The target is a putative pterin-4-alpha-carbinolamine dehydratase from Pontibacillus.

Target sequence: MSTLSQTEIKQKHEDIPQWEVKDEVEIERVYTFAQYKDGLEFVQQIGTIADEKDHHPSIRLEYKEVIVALTSHDVGGLTNRDFDLAQRFDEVYENRK

The binder, an antibody Fv, starts as: VH: EVTLKESGPALVKPTQTLTLTCTFSGFSLSTSGVGVGWIRQPPGKALEWLANINYNDKNKYNPSLKNRLTISKDTSKNQVVLTMTNMDPVDTATYYCARVSFRYINVWGQGTMVTVSS VL: DIQMTQSPSSLSASVGDRVTITCLASEDVDGRLAWYQQKPGKAPKLLIYAAFALQSGVPSRFSGSGSGTDYTLTISSLQPEDFATYYCQQGYSYPLTFGGGTKVEIK

The two are predicted to dock like this:
Amino acid sequence: MSTLSQTEIKQKHEDIPQWEVKDEVEIERVYTFAQYKDGLEFVQQIGTIADEKDHHPSIRLEYKEVIVALTSHDVGGLTNRDFDLAQRFDEVYENRK
Amino acid sequence: EVTLKESGPALVKPTQTLTLTCTFSGFSLSTSGVGVGWIRQPPGKALEWLANINYNDKNKYNPSLKNRLTISKDTSKNQVVLTMTNMDPVDTATYYCARVSFRYINVWGQGTMVTVSS
Amino acid sequence: DIQMTQSPSSLSASVGDRVTITCLASEDVDGRLAWYQQKPGKAPKLLIYAAFALQSGVPSRFSGSGSGTDYTLTISSLQPEDFATYYCQQGYSYPLTFGGGTKVEIK
């Protein structure tokens, strides 16, 4: 598995427009919540998905935010796994509303 | 609150074209990953997905019915319209419109029963 | 097309029983699996999405599990209001497809 090209990243980013692409090596999104406990539950849900896919984000739980970052450490950049997982997380977030 | 309501004829004769309108509120079709879909259920039978429309007009159709289906939207009126040509008695079913979020059907309309008979 | 096979097609159980319904996909659906509850004369209601995620307002006695092709809906302690037909649905690829349904009757 190799890192995605700049063109491929731009195409994949269209599916997850609320994520920020950082230096072509990482993607990040800040998810917002009305209550701390809702963010905590979201962390548990996306953690379950990460374990199932054997691909894990950096997750930071704040008072009313969850900051999630994804990269493929084994190849030193972004791969399809990062974008697929980001889409799965967005699906959970949108359906929680 | 998200709501959807189906409207259209209760009775259609074979070979006629069915037109169903979905009027929705509480959400926007401009949101990525969000759309309106149509699902039907013949009496006593399982659910069957028909079509989806979303913010970018990339309509998706059940390929077994693709030649018969057209889905369109009027975002200014919060309406989605399904047209199904050449109706047959086997198409007798309850037709639902629904909010679709990333291919999950998270809010359903109440449904409208459409009977196709002579 | 991805075929969804539900089992059992019907079951009878007592209030308080643990009920398990299974859904088998003809291909790997990558956890993009939903469960719906439908009561007689009513529209379906989403219970579970993403194989395990509980929709808002759904009681915690409902849970979903599984991966790949094999998925399960569990009702940990059946209640009288759980009398309904349950459907699985895959969201991995178009056309979206449903299982045949499982009718749960309370003895």

The site is mostly helical. One stretch supplies Q45, T48, I49 and K53, and another supplies R88, D90, E91, V92, E94 and N95. Target residues carry no prefix, while H: and L: mark the binder's heavy and light chains, each numbered sequentially. Nothing here has been tested at the bench: structures and effects on binding are all computed.

## Step 1: H:59 in CDR-H2

H:N59 makes no lasting contact with the target. What's the binding verdict on N to K at position H:59?

No real change is predicted, so the starting design remains the current lead. The lysine also stays clear of the target, which probably explains the tie, although the H:R99 salt bridge to E94 and the H:S101 hydrogen bond to N95 drop out.

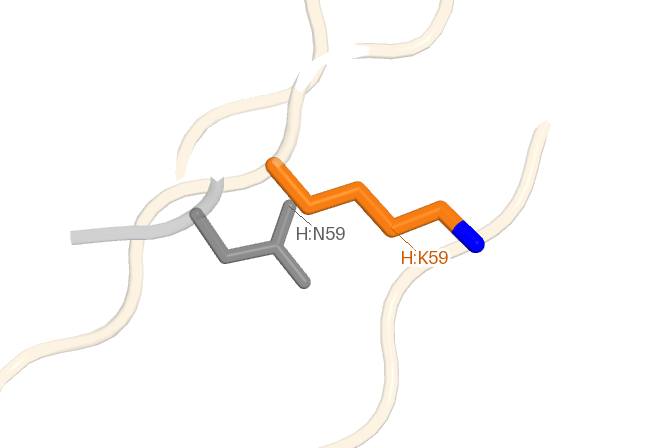
N to K at position H:59, with the old side chain gray and the new one orange; target residues, blue in other close-ups, are too distant to draw. In every panel, a dashed line is a polar contact in that particular model; some don't hold up in repeat predictions, and the text doesn't count them.

## Step 2: H:102's light-chain neighbour in the interface, L:52

L:F52, in CDR-L2, rests against Q45, T48 and I49. Is F to L at position L:52 enhancing, neutral or detrimental for affinity?

It is predicted to be detrimental, and phenylalanine stays. The binder can no longer be placed reliably on the target. Leucine is hydrophobic too, but may cover this patch less well than a flat ring.

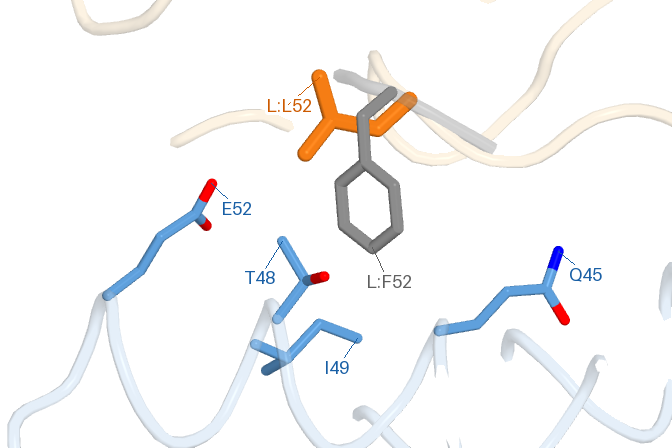
F to L at position L:52, beside target Q45, T48, I49 and E52.

## Step 3: L:30 in CDR-L1

L:D30 forms a salt bridge with K53 and a backbone hydrogen bond to R88. How does D to S at position L:30 affect the bound state?

The modelled bound state is destabilised, so the swap is dropped. No dependable arrangement emerges, but serine lacks the negative charge that presumably suits this basic patch.

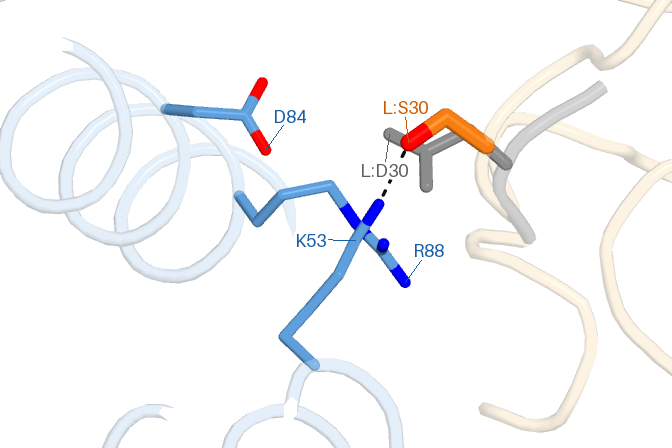
D to S at position L:30, near target K53, D84 and R88.

## Step 4: L:52 in CDR-L2

Is F to S at position L:52, which takes the ring off Q45, T48 and I49, bad news for binding?

Yes, predicted binding suffers, and the current lead stands. The binder's placement is again uncertain. A small polar side chain probably cannot replace the surface that phenylalanine buries.

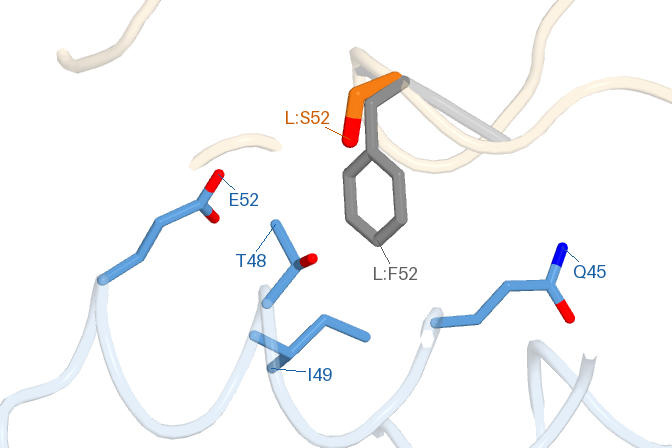
F to S at position L:52, facing target Q45, T48, I49 and E52.

## Step 5: H:101 in CDR-H3

H:S101 hydrogen-bonds to N95. What's the verdict on S to V at position H:101?

Predicted binding is far stronger, and this becomes the current lead. Valine nestles against E94 and N95, with a backbone hydrogen bond to N95. Even polar residues have carbon atoms to pack against, and a compact hydrophobic side chain seems to exploit them.

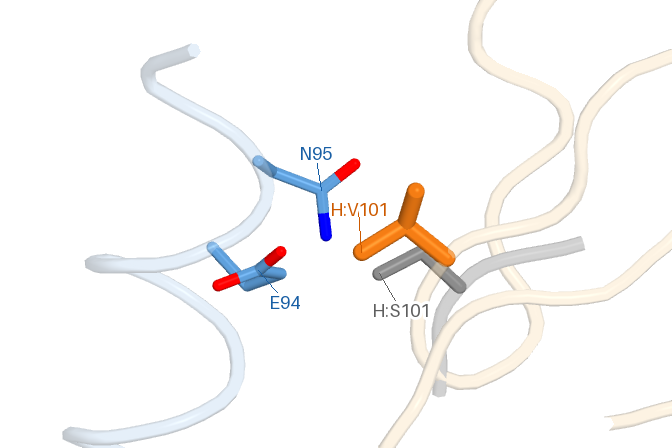
S to V at position H:101, beside target E94 and N95.

## Step 6: H:102 in CDR-H3

H:F102 lies across D90, E91 and E94. Would you class F to H at position H:102 as enhancing, neutral or detrimental?

The computed effect is neutral, so phenylalanine stays. Histidine touches E91 and E94 but not D90. Elsewhere, L:D30 gains a salt bridge to R88 and H:V34 leaves E94, so gains and losses may cancel.

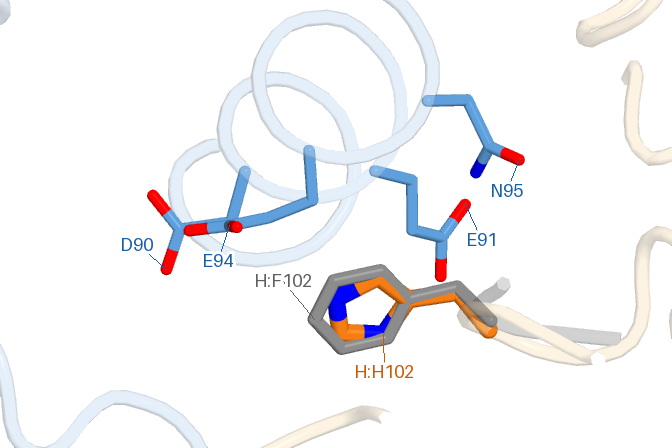
F to H at position H:102, with target D90, E91, E94 and N95.

## Step 7: H:31 in CDR-H1

H:T31 only grazes E94. What does T to Y at position H:31 do to the bound state?

It is predicted to destabilise it, and the swap is discarded. Tyrosine leans on E94 and hydrogen-bonds to K97, while H:V34 loses its E94 contact. That loss was tolerated in step 6, so the contacts do not clearly explain the decline.

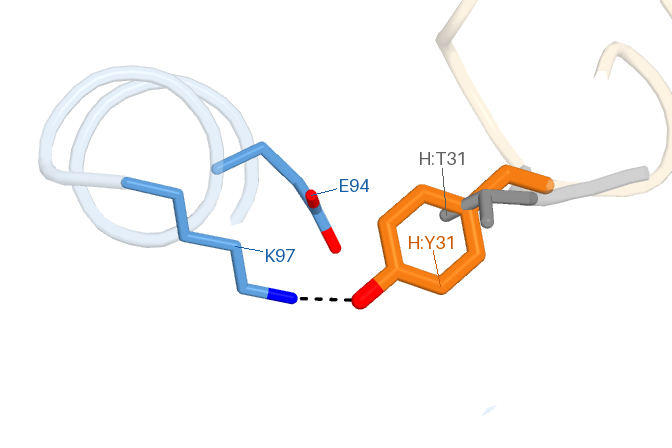
T to Y at position H:31, near target E94 and K97.

## Step 8: L:49 in the framework

In the current lead, L:Y49 sits against N95. Does Y to N at position L:49 spell trouble for binding?

Yes, predicted binding suffers badly, so tyrosine stays. Asparagine still touches N95, and L:Q55 even gains a hydrogen bond to the N95 backbone. The cost may come from putting a small polar group where nonpolar surface is preferred.

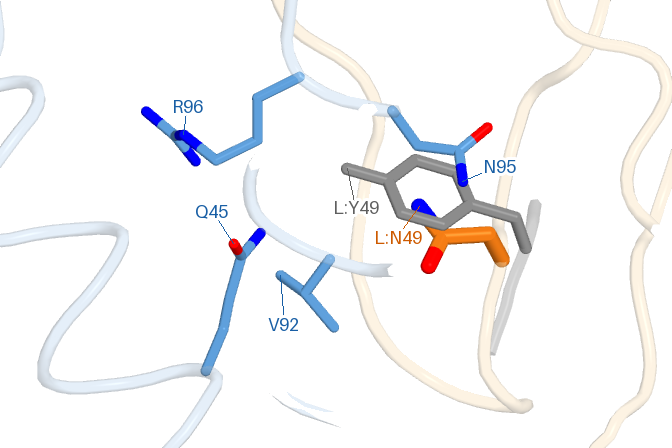
Y to N at position L:49, among target Q45, V92, N95 and R96.

## Step 9: L:52 in CDR-L2

F to Y at position L:52 adds a hydroxyl to the ring covering Q45, T48 and I49. What's the binding verdict?

Binding is predicted to be far weaker, and the swap is rejected. With no trustworthy placement to inspect, one can only infer that the hydroxyl crowds the patch or is costly to bury.

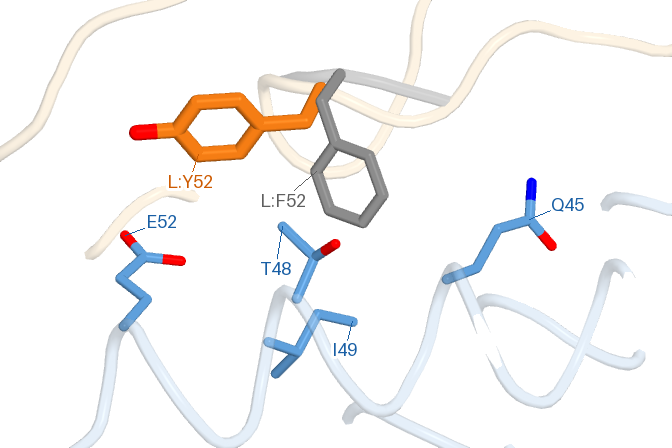
F to Y at position L:52, beside target Q45, T48, I49 and E52.

## Step 10: L:49 in the framework

Y to L at position L:49 replaces the ring touching N95 with a branched side chain. Is that enhancing, neutral or detrimental?

It enhances predicted affinity and joins the current lead. Leucine contacts both V92 and N95. L:D30 gains a salt bridge to R88, L:Q55 bonds to the N95 backbone, and H:V34 leaves E94. Since asparagine also brought the L:Q55 bond, the hydrophobic fit against V92 is the likelier explanation.

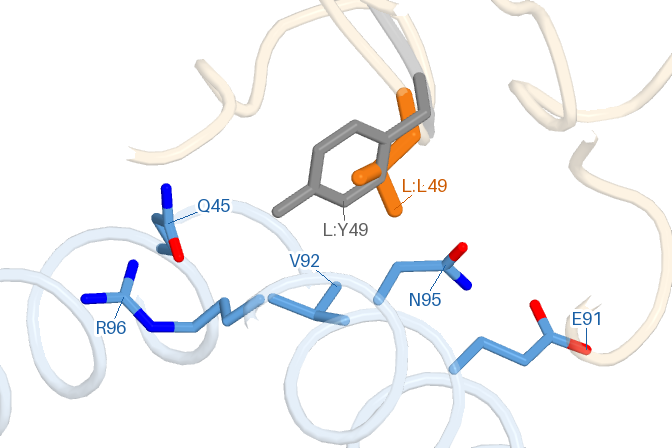
Y to L at position L:49, among target Q45, E91, V92, N95 and R96.

## Step 11: H:101 in CDR-H3

H:V101 touches E94 and N95 and makes a backbone hydrogen bond to N95. How does the bound state respond to V to Y at position H:101?

The modelled complex is destabilised, so valine stays. Tyrosine leaves N95 and takes over D90, E91 and E94, all of which H:F102 loses. Although H:N106 now touches N95, the new ring appears too bulky and displaces its neighbour.

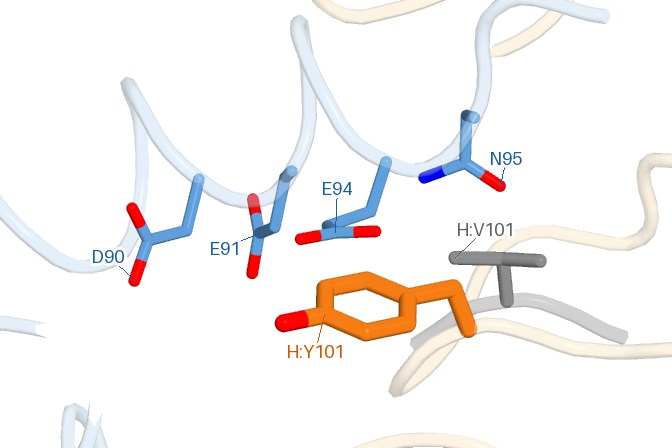
V to Y at position H:101, with target D90, E91, E94 and N95.

## Step 12: H:102 and L:52

H:F102 covers D90, E91 and E94, while L:F52 covers Q45, T48 and I49. Is F to P at position H:102, together with F to Y at position L:52, bad news?

Yes, predicted binding falls, and neither swap is kept. Proline only brushes E91. Tyrosine rests on T48 and I49 and hydrogen-bonds to the backbones of Q45 and I49. H:R99 gains a salt bridge to E94 and a bond to its backbone, and H:N106 replaces H:Y104 against N95. Lost packing at H:102 may contribute, but the tyrosine already fared poorly alone.

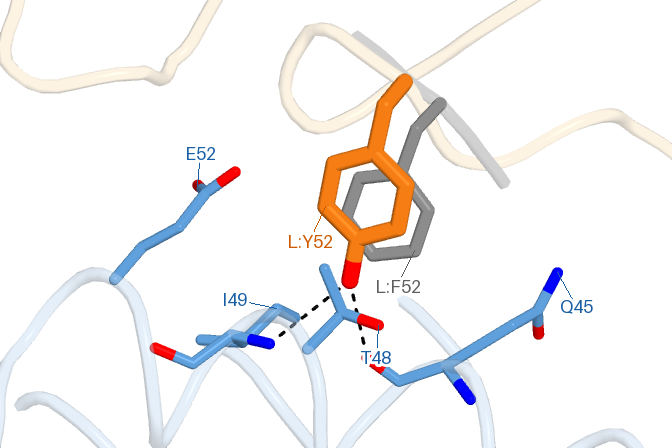
F to Y at position L:52, one of the paired swaps, near target Q45, T48, I49 and E52.

## Step 13: H:102 and L:32

L:R32 forms a salt bridge with E91 but sits near the similarly charged R88, and H:F102 still spans D90, E91 and E94. What's the verdict on F to M at position H:102 plus R to Y at position L:32?

Weaker binding is predicted, so the current lead holds. Methionine keeps D90 and E91, and L:Y32 lies against R88. Relief of charge repulsion may not make up for losing both the salt bridge and the ring at H:102.

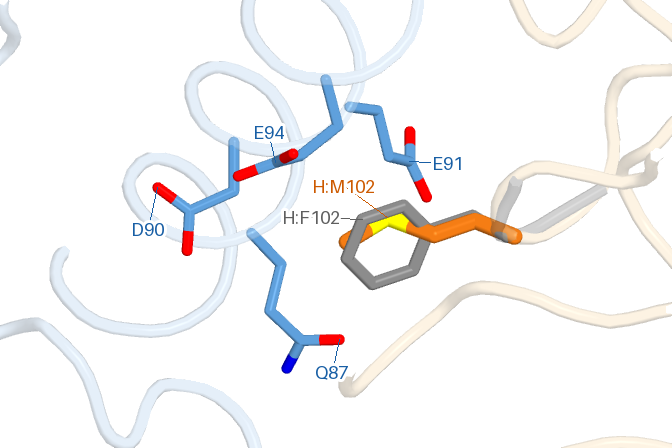
F to M at position H:102, with target Q87, D90, E91 and E94.

## Step 14: H:101 in CDR-H3

V to S at position H:101 restores the starting residue where valine meets E94 and N95. How would you characterise its impact on the bound state?

The predicted bound state is greatly destabilised, and valine is retained. Serine keeps the backbone hydrogen bond to N95 but loses the packing, suggesting that packing is valine's main contribution.

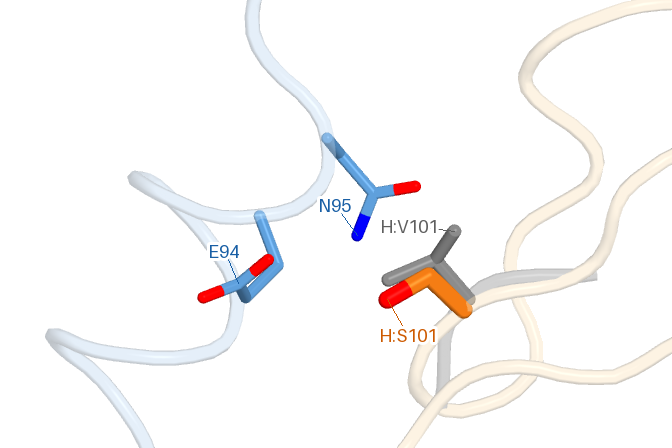
V to S at position H:101, beside target E94 and N95.

## Step 15: H:102 and L:32

H:F102 contacts D90, E91 and E94, and L:R32 pairs with E91 close to R88. Is F to Y at position H:102, with R to Y at position L:32, enhancing, neutral or detrimental?

The pair enhances predicted affinity, and both swaps are kept. H:Y102 rests on D90 and E91, and L:Y32 on R88. E94 regains its contact with H:V34 and its salt bridge with H:R99. Only H:102 differs from step 13, so tyrosine beats methionine here, perhaps because a rigid ring positions the loop better. Whether L:Y32 helps on its own is untested.

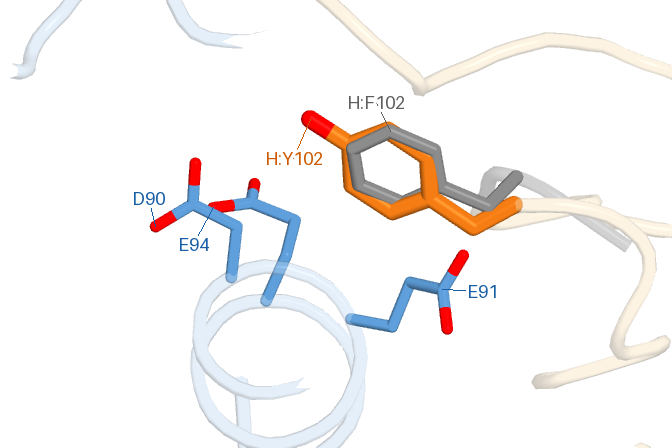
F to Y at position H:102, against target D90, E91 and E94.

## What this target wants

The best design comes from step 15 and is predicted to bind far better than the start. It carries H:V101, H:Y102, L:Y32 and L:L49.

Its sequence: VH: EVTLKESGPALVKPTQTLTLTCTFSGFSLSTSGVGVGWIRQPPGKALEWLANINYNDKNKYNPSLKNRLTISKDTSKNQVVLTMTNMDPVDTATYYCARVVYRYINVWGQGTMVTVSS VL: DIQMTQSPSSLSASVGDRVTITCLASEDVDGYLAWYQQKPGKAPKLLILAAFALQSGVPSRFSGSGSGTDYTLTISSLQPEDFATYYCQQGYSYPLTFGGGTKVEIK

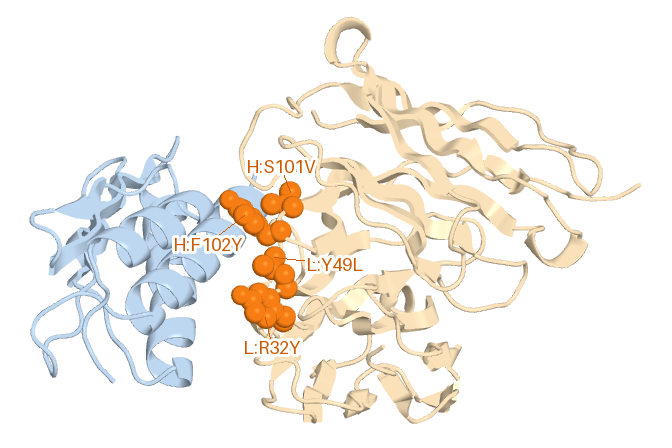
The final complex, with the target pale blue, the binder pale orange and side chains that differ from the start as orange spheres.

The predictions favor compact hydrophobic side chains around V92, E94 and N95: valine at H:101 and leucine at L:49. They favor phenylalanine at L:52 over Q45, T48 and I49, and an acidic residue at L:30 facing K53 and R88. Along D90 and E91 they favor a ring at H:102, with the best result from tyrosine paired with L:Y32 against R88. Polar links from H:R99 to E94, and from H:N106 and L:Q55 to N95, surround this packing.

They argue against small polar residues at H:101, L:49 and L:52, against removing the charge at L:30, against leucine or tyrosine at L:52, and against tyrosine at H:31 or H:101. On this surface, an added hydrogen bond is a poorer guide to predicted binding than a side chain that fits.